Side-chain choices in a minibinder against a thioredoxin domain

The target is a thioredoxin domain-containing protein from Campylobacterales. Its site combines a strand, the C-terminal helix and nearby loops into a hydrophobic patch with a charged rim.

Target sequence: MIQIENEKELKKAISENQAIILYFSGDNCSVCKVLKPKIETEVSKNFPKMKLFEIKTDISKELSSHFSVFSIPTIVVLFDKKEFKRYGRNISLSLFIEEIRRIYNLMDGI

Starting minibinder, 74 residues: SRERERKKLERMLKELAKNLGAEDLFIAGLLARLYIRKGIINAEEFYELMMKLVSDSEEKQEGVRRLYEEIKRD

Structure prediction before any mutation:
């Protein structure tokens, strides 16, 4: 998972990619550690054209505030620079995949 | 061809317009922006098409107006 540590890197990631997932996490978050490899596996398998980035909230509170992220883990999905949906620690991986798949398939056909 | 792409967009927008919930409006906006960048349609043509598709629903019309304002700011 590619690290984003500042606003310049975040703006670049959003501007250069039509579809991205932002994973907000922290080093002292046990749920984040368990969920991270599951998100990596599912995204790599189902959505190879999407870029997956990690933002550690203890490194950059500015970035988490910018997205109004008040708890971790939080997953934010963007298409064409616009937020589609976000998911918290109670994420359903099957629902997450199915909701993204509809838009991903539409964009892949463009 | 440009005409084939335009018909593809119109078909997708017609399907979205049937219910036009929040997710459908997000998708309609995504498609509009992508096709505008490709030169297939402009914002005004998108607006006119959508308003025809939702002509019998004030609620849907308001959603389309708000979306159009967002697209114009882009």
């Amino acid at each position: 998972m590619i690290q984003i540590e500042n606003e310049k890197e975040l703006k670049k990631a959003i501007s250069e990619n039509q579809a991205i997932i932002l994973y907000f996490s922290g080093d002292n978050c046990s749920v984040c550690k368990v969920l991270k490899p599951k998100i990596e596996t599912e995204v790599s398998k189902n959505f190879p054209k999407m870029k997956l980035f990690e933002i550690k909230t203890d490194i950059s509170k500015e970035l988490s505030s910018h997205f109004s992220v008040f708890s971790i883990p939080t997953i934010v999905v963007l298409f064409d620079k616009k937020e589609f949906k976000r998911y918290g620690r109670n994420i359903s991986l099957s629902l997450f995949i199915e909701e993204i798949r509809r838009i991903y398939n539409l964009m892949d056909g463009i | 061809s440009r005409e084939r792409e335009r018909k593809k967009l119109e078909r997708m927008l017609k399907e979205l317009a049937k219910n036009l919930g929040a997710e459908d409006l997000f998708i309609a906006g995504l498609l509009a922006r992508l096709y505008i960048r490709k030169g297939i349609i402009n914002a005004e043509e998108f607006y006119e098409l959508m308003m025809k598709l939702v002509s019998d629903s004030e609620e849907k019309q308001e959603g389309v107006r708000r979306l159009y304002e967002e697209i114009k700011r882009d």

The binder's second helix lies across the patch, which includes target F79, F84, I103, L106, M107 and I110, while target D80, K82 and R102 line the rim. All structures and binding effects described here are computed predictions, not measurements. Each candidate mutates the best design so far and is compared with it.

The first candidate is D24Y+R37H. In the binder's second helix, D24 forms a salt bridge with target R102, and R37 with target D80. The modelled interaction gets weaker, and the starting design stays. Neither new ring holds a steady contact, and binder I27 loses touch with target R102. Lost charge pairing is the likely cause, though the two mutations cannot be separated.

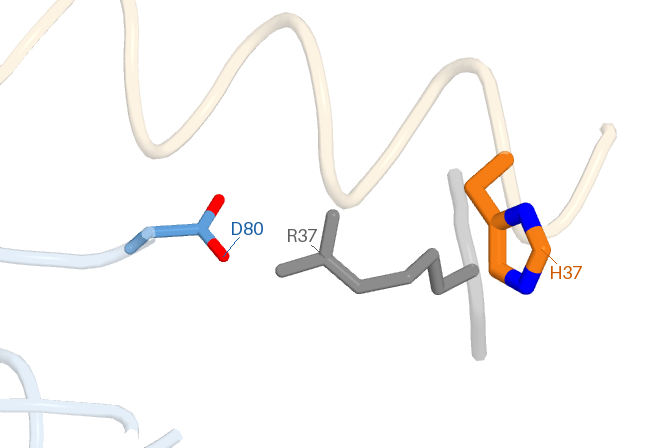
R37H beside target D80, with the old side chain gray, the new one orange and the target residue blue. These views use one predicted model apiece and draw its polar contacts as dashes; the text counts only contacts that most of the models share.

Next, D24E+L30V changes the same acidic residue and a second-helix leucine that rests against target F79, D80 and M107. The pair is predicted to be advantageous and is carried forward. E24 keeps the salt bridge and also lies against target R102, while V30 keeps the leucine's partners. Binder M12 now meets target L106, and binder R33 pairs with target D80. Glutamate's extra reach may suit the arginine, or the smaller valine may let the helix settle.

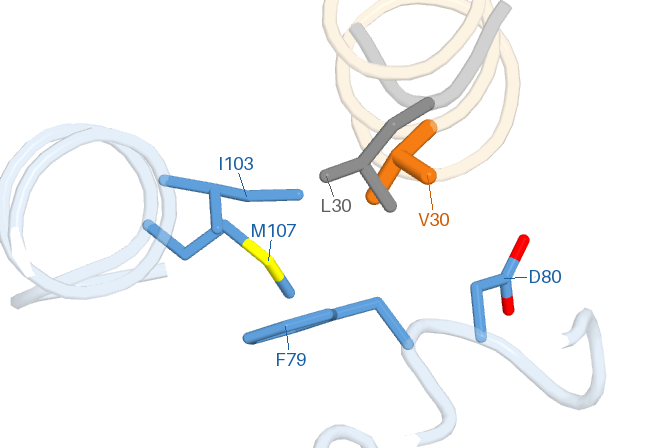
L30V with target F79, D80, I103 and M107.

E24Y+D74H replaces that glutamate, paired with target R102, and the binder's last residue, which only grazes target K82. The modelled interaction gets much weaker, so both are dropped. Neither new residue makes steady contact. Both candidates with Y24 lose ground, which suggests that this position needs a negative charge, although neither tests it alone.

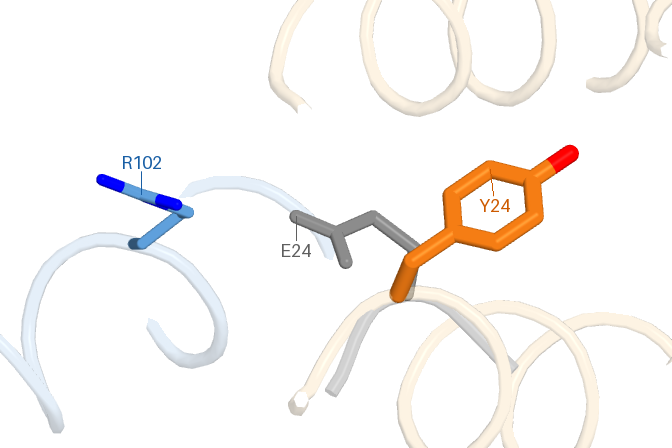
E24Y with target R102.

F26W+L34P alters two second-helix residues: F26 nestles among target F79, K82, E83, F84 and I103, and L34 touches target Q18 and I110. It is predicted to be severely damaging and is discarded. The binder cannot be placed reliably, so its new contacts are unknown. Proline lacks a backbone amide hydrogen and may break the helix, while tryptophan may be too bulky.

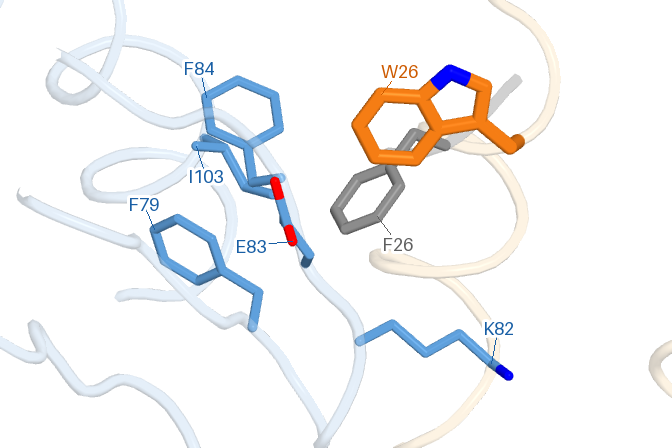
F26W laid onto the earlier design's pose, with target F79, K82, E83, F84 and I103.

In L31H+Y35F, also on the second helix, the old leucine brushes target L106, M107 and I110, and the tyrosine leans on target I110. The result is a far weaker modelled interaction, and the pair is rejected. H31 presses against target L106 and I110, F35 hardly reaches target I110, and the contacts gained earlier by binder M12 and R33 disappear. A polar histidine probably suits this greasy surface poorly, though removing the tyrosine hydroxyl may also matter.

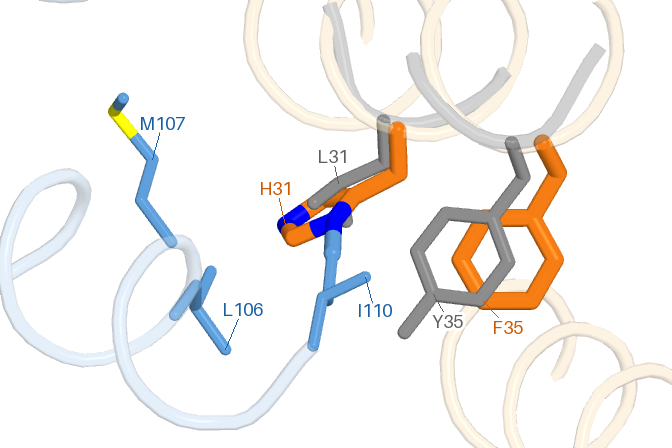
L31H+Y35F with target L106, M107 and I110.

F26W+R37K changes the ring lying among target F79, F84 and their neighbours, and the arginine paired with target D80. The prediction is strongly damaging, and neither mutation stays. Both new residues keep the old partners, but binder V30 loses target D80 and M107, and binder R33 loses its salt bridge. Perhaps the larger indole displaces the neighbouring helix turns, though the lysine could share the blame.

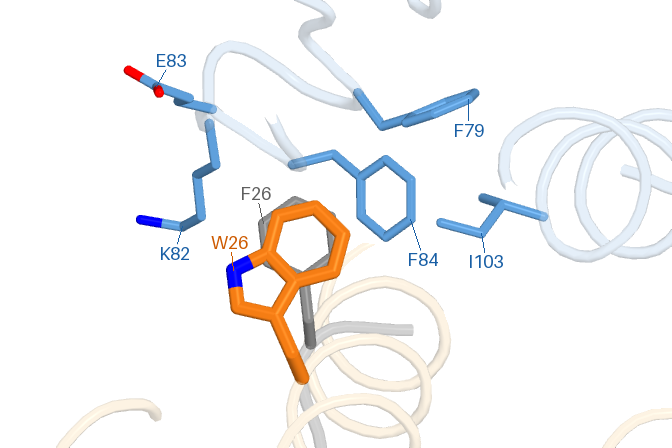
F26W among target F79, K82, E83, F84 and I103.

L16R+F26I replaces the same phenylalanine along with a first-helix leucine that skims target R102 and L106. This candidate is predicted to be very damaging and is set aside. No dependable bound arrangement emerges. Branched isoleucine may fail to fill the space of a flat ring, and the new arginine may repel target R102.

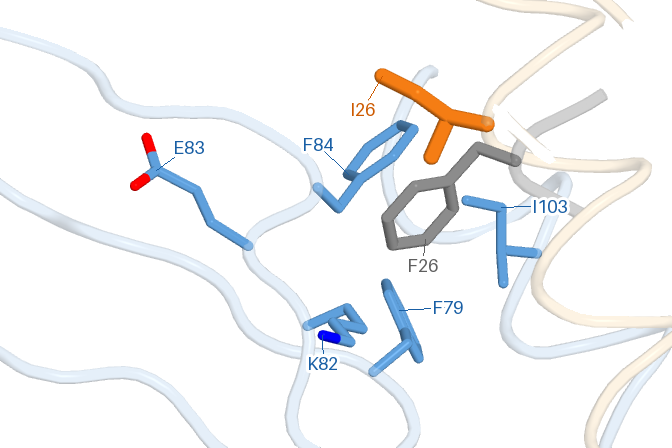
F26I with target F79, K82, E83, F84 and I103.

N19E+N42S changes two binder loop residues with no lasting target contact. The modelled interaction is essentially unchanged, and the best design so far stands. The replacements make no steady contact either, which probably explains the indifference.

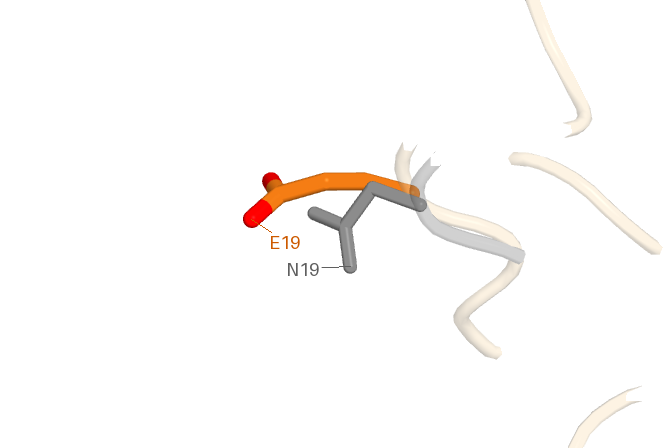
N19E, with no target residue close enough to draw.

K8R+L67V involves a first-helix lysine that lightly touches target D108 and a fourth-helix leucine with no steady target contact. The modelled interaction gets stronger, and both are kept. R8 forms hydrogen bonds to the backbone of target L106 and D108, while V67 stays off the interface. Arginine is well suited to carbonyls exposed at a helix end, but the gain could also come indirectly from V67.

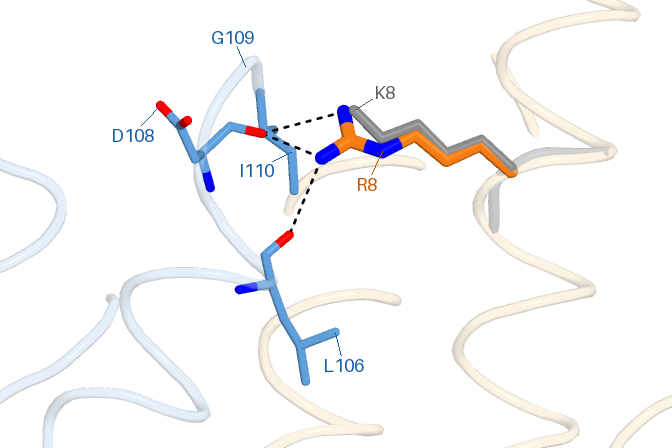
K8R with target L106, D108, G109 and I110.

R8P+D74S replaces that hydrogen-bonding arginine and the terminal aspartate close to target K82. The pair is predicted to be tolerated, with no real change, and is not adopted. Neither new residue holds on to the target, and binder R33 no longer sits near the like-charged target K82. That relief might offset the lost hydrogen bonds, or those bonds may be worth little.

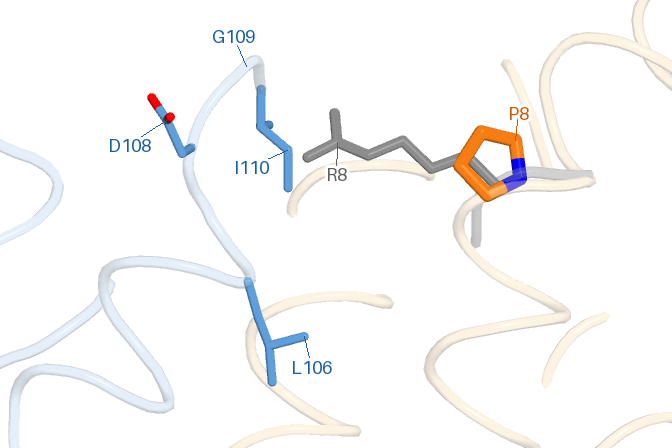
R8P with target L106, D108, G109 and I110.

R8M+R37K exchanges the arginine bonded to the target backbone and the one paired with target D80. Here the modelled interaction weakens, so both arginines remain. M8 has no steady partner, K37 merely grazes target Q18, and binder V30 loses target F79. Since the previous candidate tolerates losing R8, suspicion falls on R37K and the missing salt bridge, without proof.

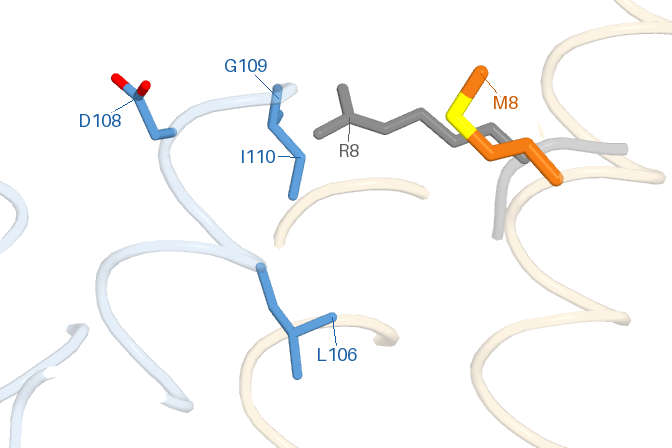
R8M with target L106, D108, G109 and I110.

M12Q is a single mutation in the first helix, where methionine rests on target L106. It is predicted to be advantageous and joins the design. Glutamine preserves that packing and adds a hydrogen bond to the backbone of target L106. Binder I27 also gains contact with target R102, and binder V30 with target I103. A side chain of similar length with a polar tip apparently serves both the leucine and its backbone.

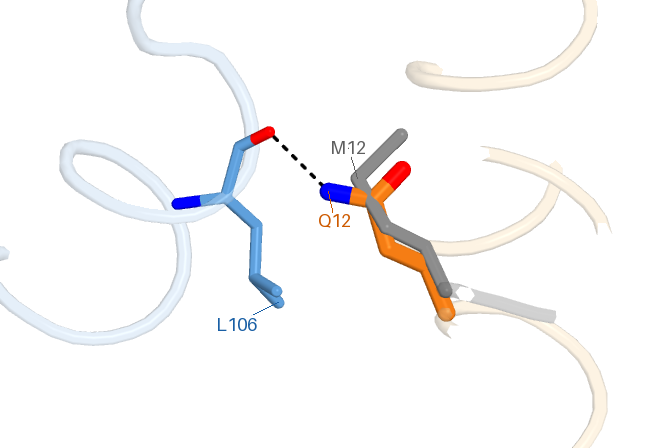
M12Q with target L106.

I36K changes a second-helix residue that has no steady target partner. A stronger modelled interaction results, and the lysine is carried forward. K36 has no steady partner either, and the only new proximity puts binder D74 near the like-charged target D80. The contacts do not explain this gain.

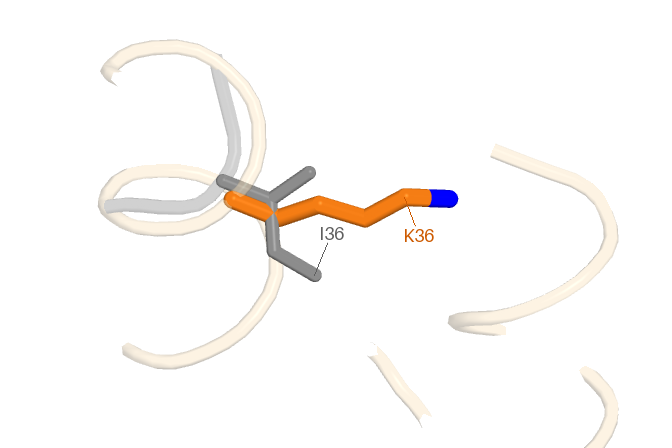
I36K, with no target residue close enough to draw.

I27V trims a second-helix residue lying against target R102 and I103. The mutation is predicted to be damaging, and isoleucine stays. Valine reaches only target I103, and binder R8 loses its hydrogen bond to target L106. The shorter side chain probably leaves this spot underfilled.

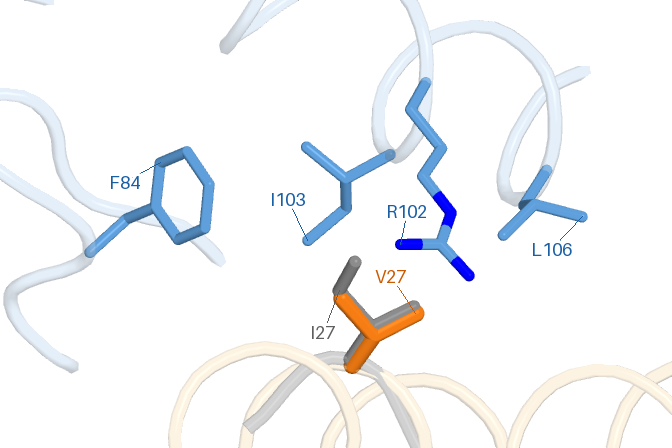
I27V with target F84, R102, I103 and L106.

I27M puts a longer, flexible chain in place of the same isoleucine against target R102 and I103. The modelled interaction stays about level, so the mutation is not kept. Methionine touches target F84, R102, I103 and L106, but binder E23 loses a salt bridge with target R102. The wider packing and the lost pairing may cancel.

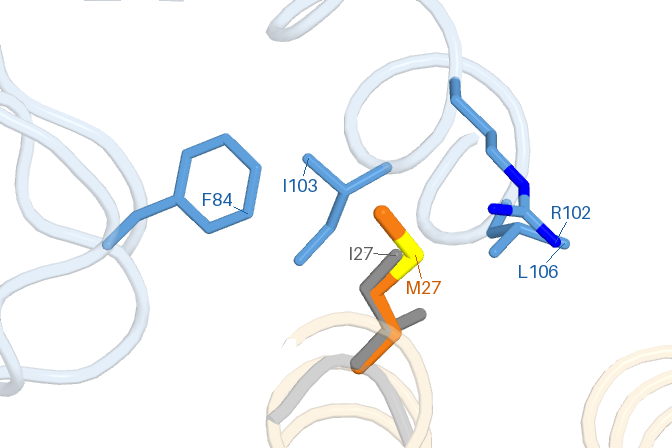
I27M with target F84, R102, I103 and L106.

L31I reshapes the leucine that now sits against target L106 and M107. It is predicted to be tolerated, without clear gain, and leucine stays. I31 contacts target I110 instead, apparently an even trade between hydrophobic partners.

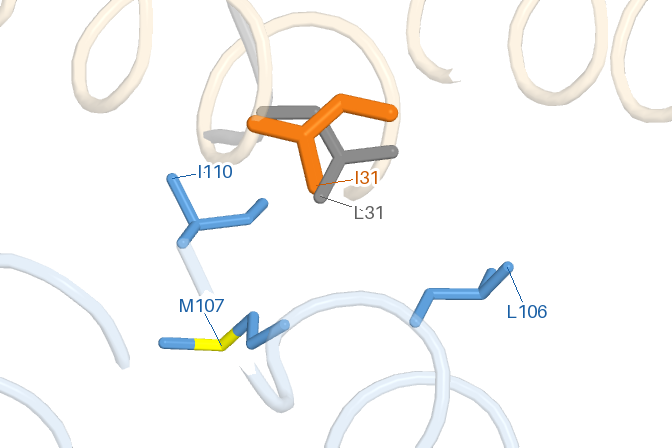
L31I with target L106, M107 and I110.

The best design overall carries K8R+M12Q+D24E+L30V+I36K+L67V. Its modelled interaction is far stronger than the starting design's, and its interface is predicted with confidence.

Final sequence: SRERERKRLERQLKELAKNLGAEELFIAGVLARLYKRKGIINAEEFYELMMKLVSDSEEKQEGVRRVYEEIKRD

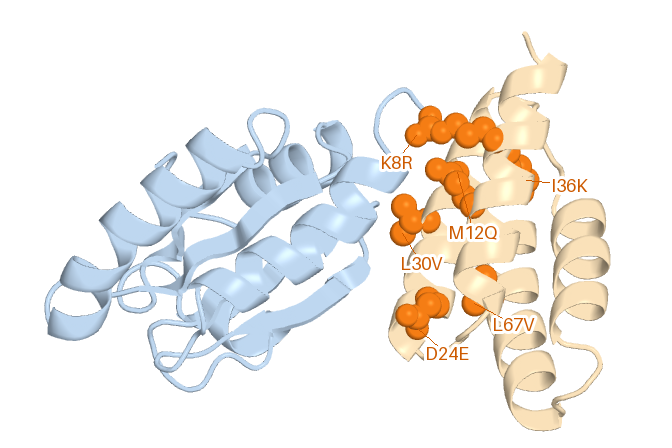
The final complex, with the target pale blue, the binder pale orange and side chains that differ from the start as orange spheres.

Against this target, the predictions favor a helix with a closely fitted hydrophobic face. On the binder, that means phenylalanine at 26 against target F79, F84 and I103, isoleucine or methionine at 27, and leucine or isoleucine at 31, with V30, L34 and Y35 completing the surface. They also favor complementary charges at the rim: binder E23 and E24 facing target R102, and binder R33 and R37 facing target D80. From the first helix, glutamine at 12 suits target L106 and its backbone, while the case for arginine at 8 is less certain. Lysine at 36 is favored without steady target contact.

The predictions argue against shortening binder residue 27 to valine. On the less direct evidence of paired mutations, they also disfavor tyrosine at 24, tryptophan or isoleucine at 26, histidine at 31, proline at 34, and histidine or lysine at 37.